User: The target is a VCBS repeat-containing protein from Bacillales: MSQASIDFIALVRSCIPEEAEIVTLLQDGAPAAILYGDVDRDGQPEITALYRYLDGTYLFSLKEYGGNWFPIGSAATGRRQGLRDFIAAPVSRKEGCDLIIGWQRDDGSAAELDIVSWTETGFQRLIPHGTTYHHLEVEDMPTRGVQDGVCELAIWLREQGQAFRVDTYRWEPYRLVPAEDTHSHYFQKVARYYEALVEEQPDRAELYRGYLEEAKRKLSHD

The starting design is a 63-residue minibinder: MPIEEFFRNVARMLEWARRNYPPGSPEFKRIARHLLEWAGIVLEPVLRSMTPEERREFLRELR

Predicted starting complex, target first:
Amino acid sequence: MSQASIDFIALVRSCIPEEAEIVTLLQDGAPAAILYGDVDRDGQPEITALYRYLDGTYLFSLKEYGGNWFPIGSAATGRRQGLRDFIAAPVSRKEGCDLIIGWQRDDGSAAELDIVSWTETGFQRLIPHGTTYHHLEVEDMPTRGVQDGVCELAIWLREQGQAFRVDTYRWEPYRLVPAEDTHSHYFQKVARYYEALVEEQPDRAELYRGYLEEAKRKLSHD
Amino acid sequence: MPIEEFFRNVARMLEWARRNYPPGSPEFKRIARHLLEWAGIVLEPVLRSMTPEERREFLRELR
Repeated sequence: MSQASIDFIALVRSCIPEEAEIVTLLQDGAPAAILYGDVDRDGQPEITALYRYLDGTYLFSLKEYGGNWFPIGSAATGRRQGLRDFIAAPVSRKEGCDLIIGWQRDDGSAAELDIVSWTETGFQRLIPHGTTYHHLEVEDMPTRGVQDGVCELAIWLREQGQAFRVDTYRWEPYRLVPAEDTHSHYFQKVARYYEALVEEQPDRAELYRGYLEEAKRKLSHD
Repeated sequence: MPIEEFFRNVARMLEWARRNYPPGSPEFKRIARHLLEWAGIVLEPVLRSMTPEERREFLRELR
């Protein structure tokens, strides 16, 4: 009963200095950058948040011990950009979650991707710096009709107008690699996207049909 | 909360852990390490924003 009424915003605020502000996402409703998920992989969820303090952005996780919430990890992110995405999902292995963080670039609609995992000695980066995206989707994508409990990432990179180069990736130790075995599932969505654009924008249909045909080729390679 | 009270709260949490876990236990060591790392993360930018004199006075007040 009382656990269902926990105000996560109030709890996080009670654990940070009064001048600190919880980060909000660049999404409709400006949701607070607070996640509830099992980041230390012990079977019990933690509260993980991003906050700004002075001129830095900080990540921390809270774990409950005897009715009290204690930090179990913290890091200075080195980031000052706006926050586009903040997602808890199993990326490096099934069960529990890693943290997927998207930092808005100042130059427009692109974001920079971080993926981090909790360890006893601190948050550890799972991928190198410099991965960018315009749109990101995270999903446990079926391969040969089977979901394995680990999420793949779909990265959409804008090329022109509403056309994107899309591909899917899975994590292998410390890098993202192409996940072509997910294409028969994921590229159904991509094909539907371009089918709609061709219909909605007949004056640009030749352009979007090219992208539609590419998505259909990726669908048929299963 | 003011920054000084933040650090006093860290001290209270550490005392709670001391009362609830034996000294030297893995649980106590984990909690204590995370609390001190957390305090250090918060403290570093505060100290960087201070003059040397302000920093000395602040550290004196934490005792």

Where do they meet?

Model: Two binder helices lie across target strands bearing Tyr53, Phe60, Tyr65, Phe70 and Pro71, with the target's acidic Glu18 and Glu120 in nearby loops. All structures and binding changes here are computed predictions, not measurements.

User: Binder Glu4, in the first helix, has no steady target contact. Is binding lower or higher with lysine in its place?

Model: Neither; predicted binding is essentially the same. Lysine finds no lasting partner either, so the starting design stays.

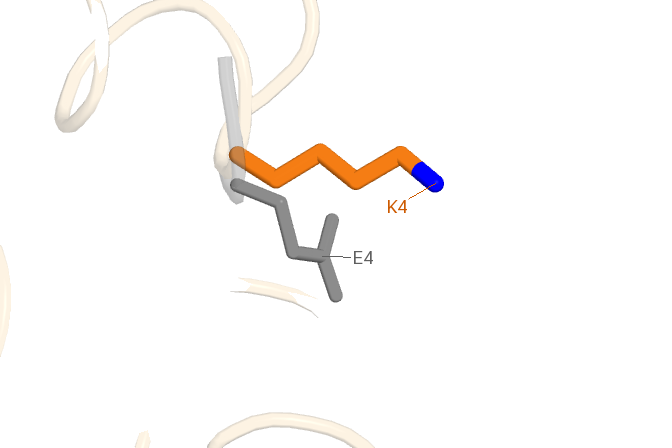
Lysine in place of Glu4, with no target residue near enough to draw; close-ups show old side chains gray, new ones orange and target residues blue. Here and below, any dashes link polar atoms that lie close in one sampled model; only those that persist from model to model count as bonds in the text.

User: Binder Glu5 also lacks a steady partner. How would arginine in its place, together with lysine in place of Glu4, change the interaction?

Model: It is predicted to strengthen it, making this the best design so far. Arg5 forms a salt bridge with target Glu18, and among other shifts, binder Arg30 gains target Asp40 and Tyr65. Since Lys4 alone changes little, arginine beside the acidic loop probably explains the gain. Both mutations carry forward.

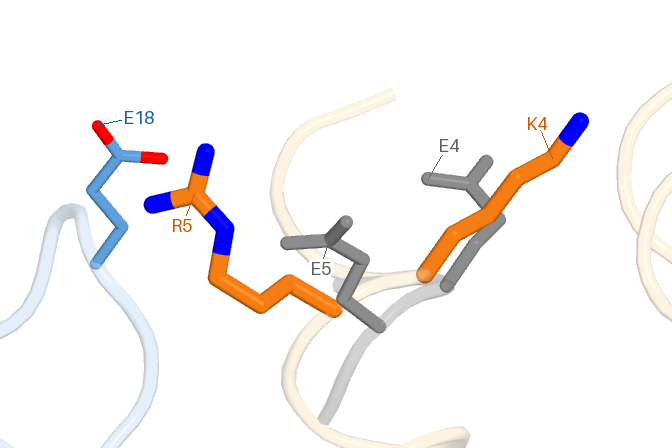
Arginine in place of Glu5 and lysine in place of Glu4, with target Glu18.

User: Binder Trp16, in the first helix, rests against target Tyr65, Gly66, Asn68 and Phe70. Can you tell me whether phenylalanine in its place damages or helps the interface?

Model: Predicted binding suffers greatly, and no reliable bound arrangement emerges to show why.

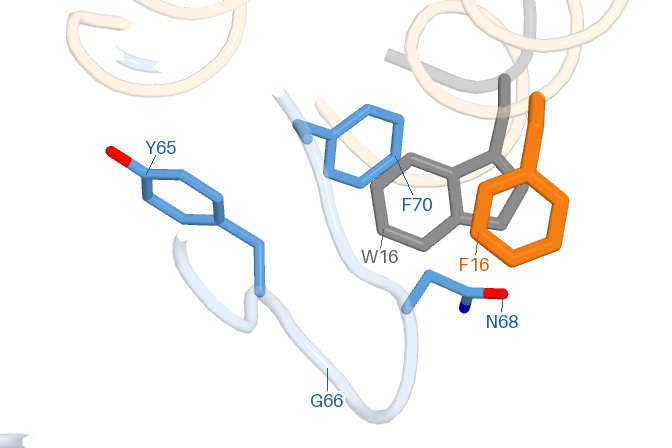
Phenylalanine in place of Trp16, with target Tyr65, Gly66, Asn68 and Phe70.

User: Binder His34, in the second helix, touches target Ile72 and hydrogen-bonds to its backbone. Choose one label for tyrosine in its place: beneficial, detrimental or neutral.

Model: Detrimental, by a large predicted margin. Tyrosine touches target Pro71, Ile72 and Trp118 and hydrogen-bonds to Glu120, but the backbone bond disappears, as do binder Arg30's links to target Asp40 and Tyr65. The larger ring may disturb this polar network.

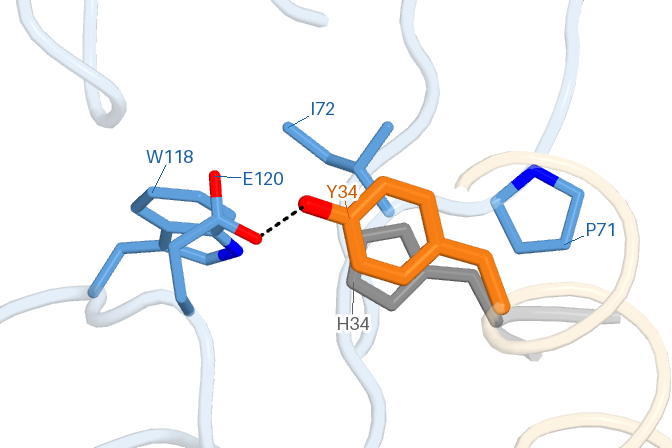
Tyrosine in place of His34, with target Pro71, Ile72, Trp118 and Glu120.

User: Back at the target patch around Tyr65 and Phe70, can lysine in place of Trp16 be regarded as beneficial?

Model: No, it is predicted to be inconsequential, so tryptophan stays. Lysine keeps only target Phe70, while binder Ala17 and Tyr21 settle against target Phe70 and Tyr65, respectively, perhaps compensating.

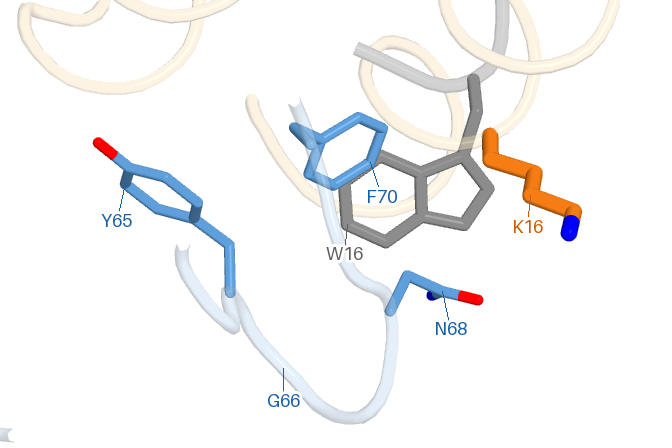
Lysine in place of Trp16, with target Tyr65, Gly66, Asn68 and Phe70.

User: Is binding lower or higher with tyrosine in place of Trp16 on that patch, plus tryptophan in place of Val42, which meets target Pro17 from the second helix?

Model: Much lower, as modelled. The binder finds no convincing placement, and this variant cannot separate the two mutations.

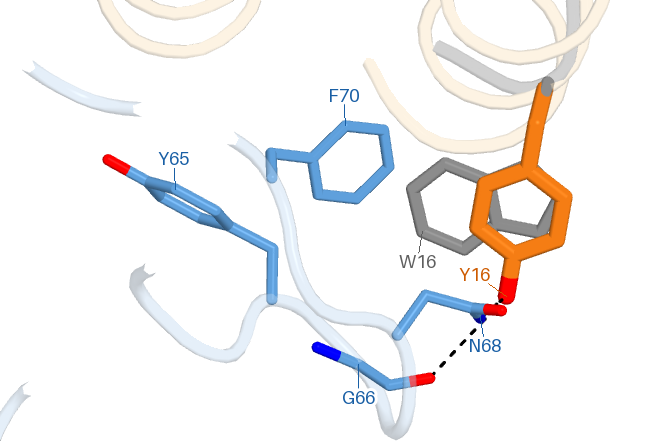
Tyrosine in place of Trp16 in the double variant, with target Tyr65, Gly66, Asn68 and Phe70.

User: How would tyrosine in place of Trp16 alone, on the same patch, change the interaction?

Model: It is predicted to weaken it greatly, again leaving placement uncertain. Tyrosine suffices for the loss, so the effect of Trp42 remains unknown. Because lysine is tolerated here, losing tryptophan's bulk cannot be the whole explanation.

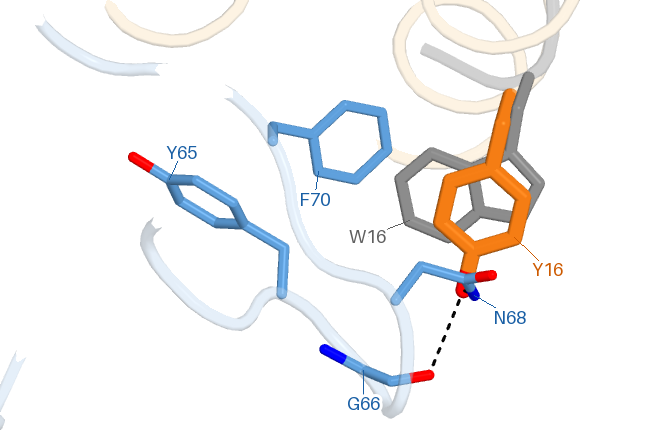
Tyrosine alone in place of Trp16, with target Tyr65, Gly66, Asn68 and Phe70.

User: In the second helix, binder Arg30 forms salt bridges with target Asp40 and Glu120 and hydrogen-bonds to Tyr65, while binder His34 bonds to target Ile72. Does tryptophan in place of Arg30, with phenylalanine in place of His34, damage or help the interface?

Model: Binding is expected to suffer severely, with no dependable complex. Neither replacement can reproduce the old polar bonds, a plausible cause, though their separate effects are unresolved.

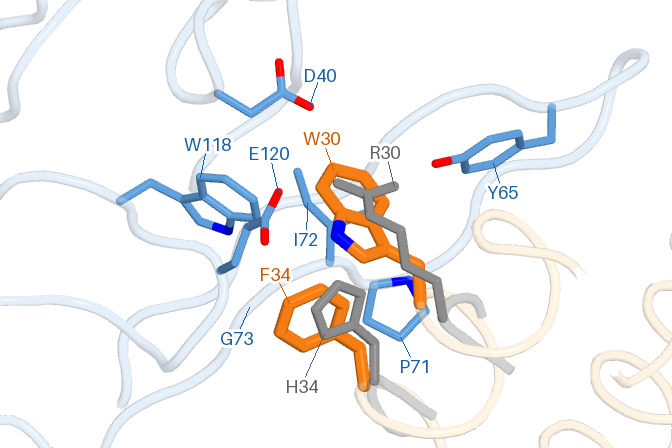
Tryptophan in place of Arg30 and phenylalanine in place of His34, with target residues including Asp40, Tyr65, Ile72 and Glu120.

User: Binder Pro45, in the second helix, touches target Leu54. Is leucine in its place beneficial, detrimental or neutral?

Model: Strongly detrimental in the prediction, which yields no trustworthy arrangement. Proline may shape the helix in a way the fit needs.

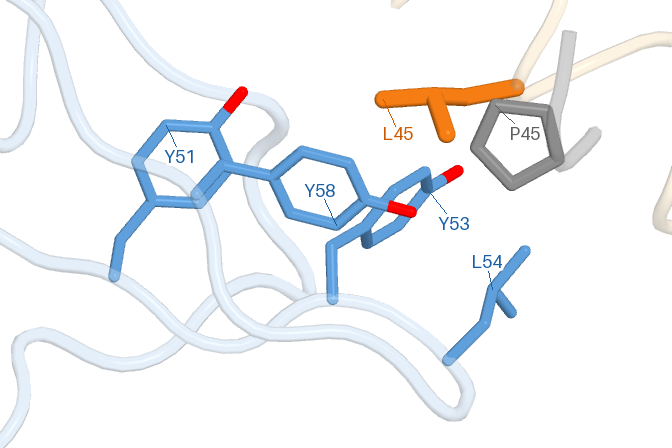
Leucine in place of Pro45, with target Tyr51, Tyr53, Leu54 and Tyr58.

User: Binder Ile31, in the second helix, nestles against target Tyr65 and Phe70. Can alanine in its place be regarded as beneficial?

Model: No, it is predicted to be highly detrimental, leaving no clear docking. A methyl group is probably too short to fill the space against those rings.

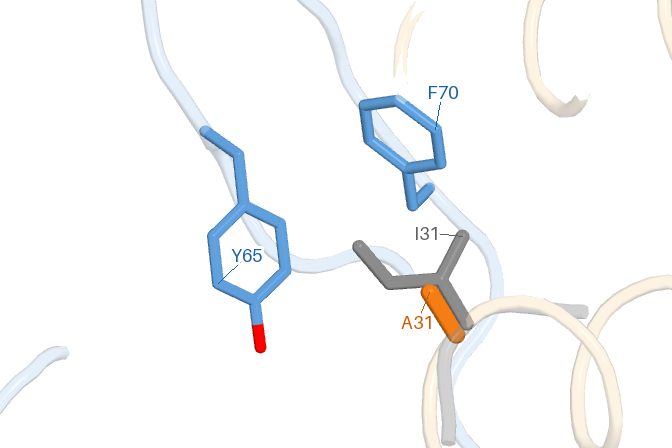
Alanine in place of Ile31, with target Tyr65 and Phe70.

User: Is binding lower or higher with methionine in place of Pro45, which touches target Leu54?

Model: Predicted binding is far lower, with no settled placement. A flexible hydrophobic chain fares like leucine, suggesting again that proline's backbone geometry matters.

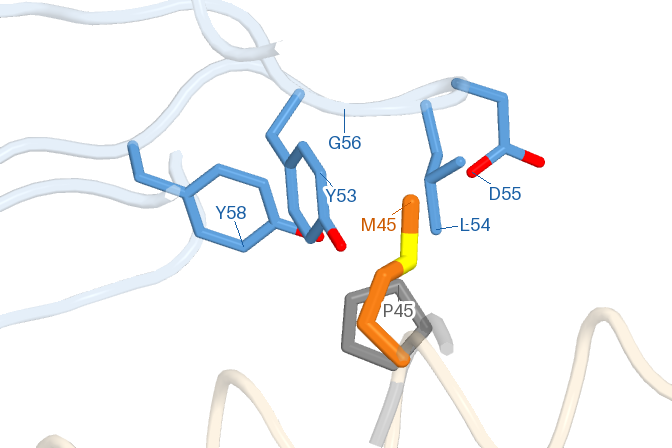
Methionine in place of Pro45, with target residues including Tyr53, Leu54 and Tyr58.

User: How would histidine in place of Arg30, the partner of target Asp40, Tyr65 and Glu120, change the interaction?

Model: It is expected to weaken it. Histidine hydrogen-bonds to Tyr65 and Glu120, but the salt bridges vanish, probably because it is shorter and mostly uncharged.

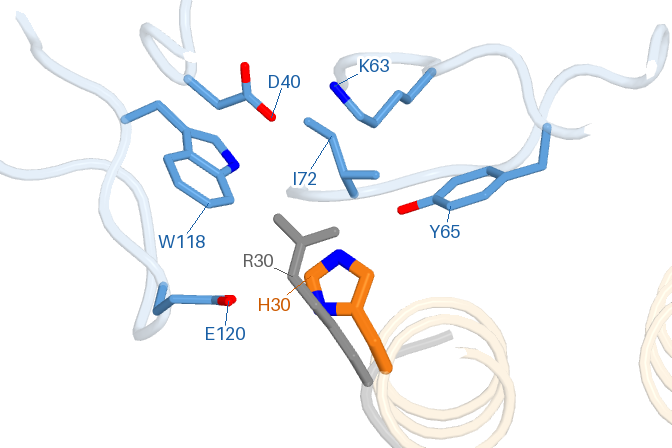
Histidine in place of Arg30, with target residues including Asp40, Tyr65 and Glu120.

User: Binder Met13, in the first helix, leans on target Phe70. Does lysine in its place damage or help the interface?

Model: It benefits predicted binding and joins the best design so far. Lys13 keeps the Phe70 contact and hydrogen-bonds to the backbone of target Trp69, while binder Phe6 gains target Ile16. Lysine's carbon chain likely stands in for methionine while its amine adds a polar anchor.

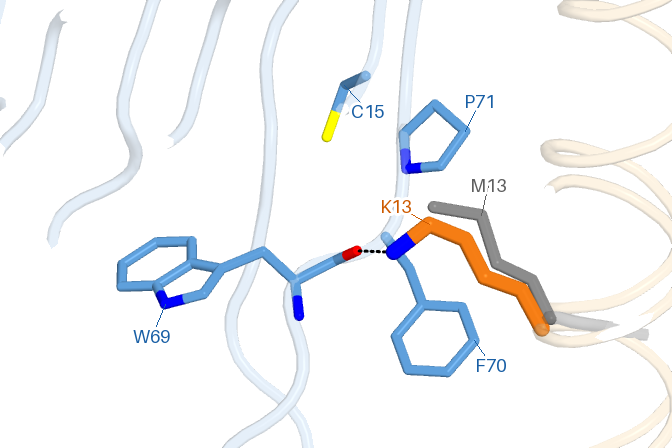
Lysine in place of Met13, with target Cys15, Trp69, Phe70 and Pro71.

User: Binder Trp38, in the second helix, sits against target Cys15, Ile16, Phe60 and Pro71. Which label suits histidine in its place: beneficial, detrimental or neutral?

Model: Beneficial, as computed, and it carries forward. His38 retains Phe60 and Pro71 and hydrogen-bonds to target Ser74 and the Cys15 backbone. Binder Ile41 gains target Ala75, though binder His34 loses its bond to target Ile72. The smaller ring seems to satisfy polar groups within an otherwise hydrophobic patch.

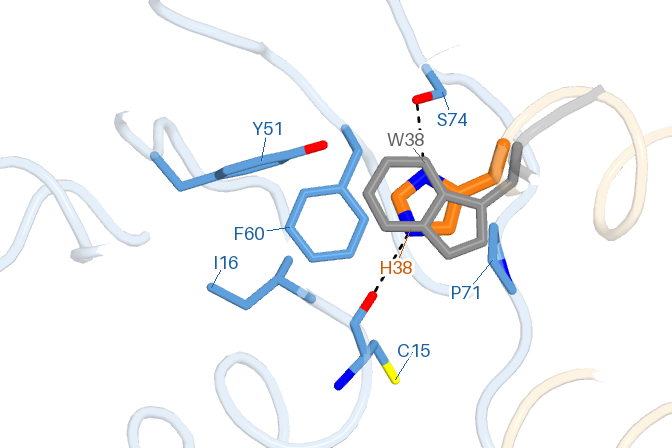
Histidine in place of Trp38, with target residues including Cys15, Phe60, Pro71 and Ser74.

User: Binder Pro2, in the first helix, grazes target Glu18 and Glu19. Binder Arg33, in the second, holds target Glu120 by a salt bridge and a backbone hydrogen bond. Can arginine in place of Pro2, with tyrosine in place of Arg33, be regarded as beneficial?

Model: No, the pair is predicted to be inconsequential and is not kept. Arg2 lies against Glu18 and Glu19, while Tyr33 only skims target Glu120 and Thr121. Binder His34 regains its Ile72 bond, but binder Arg30 nears the like-charged target Lys63. Gains and losses may cancel.

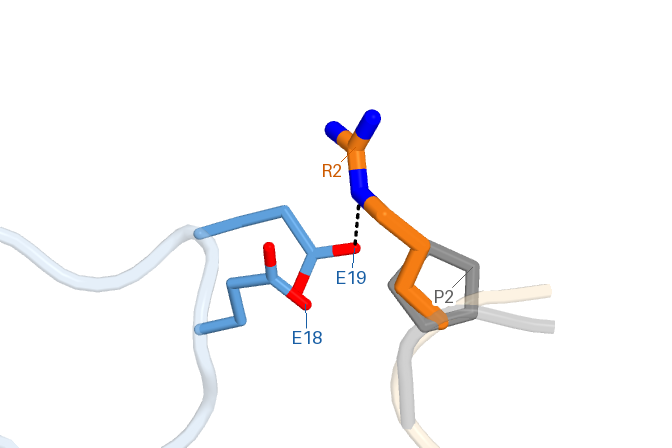
Arginine in place of Pro2, with target Glu18 and Glu19.

User: Which design is best overall?

Model: The one with Lys4, Arg5, Lys13 and His38, which ranks far above the start and has a confidently predicted interface: MPIKRFFRNVARKLEWARRNYPPGSPEFKRIARHLLEHAGIVLEPVLRSMTPEERREFLRELR

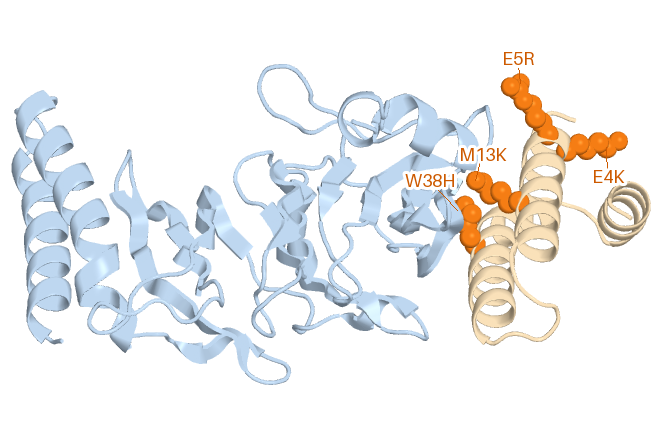
The final complex, with the target pale blue, the binder pale orange and side chains that differ from the start as orange spheres.

User: What does this target want from a binder?

Model: The predictions favor positive charges facing its acidic loops: binder Arg5 at target Glu18, and binder Arg30 at target Asp40 and Glu120. They favor hydrophobic cover around target Tyr65 and Phe70 from binder Ile31 and Trp16, although lysine is tolerated at 16. They also favor side chains that both pack and hydrogen-bond, as binder Lys13, His34 and His38 do, and proline at binder position 45, beside target Tyr53 and Leu54.

In the binder, they disfavor losing the charge at 30, shrinking 31 to alanine, tyrosine at 34, phenylalanine or tyrosine at 16, and leucine or methionine at 45.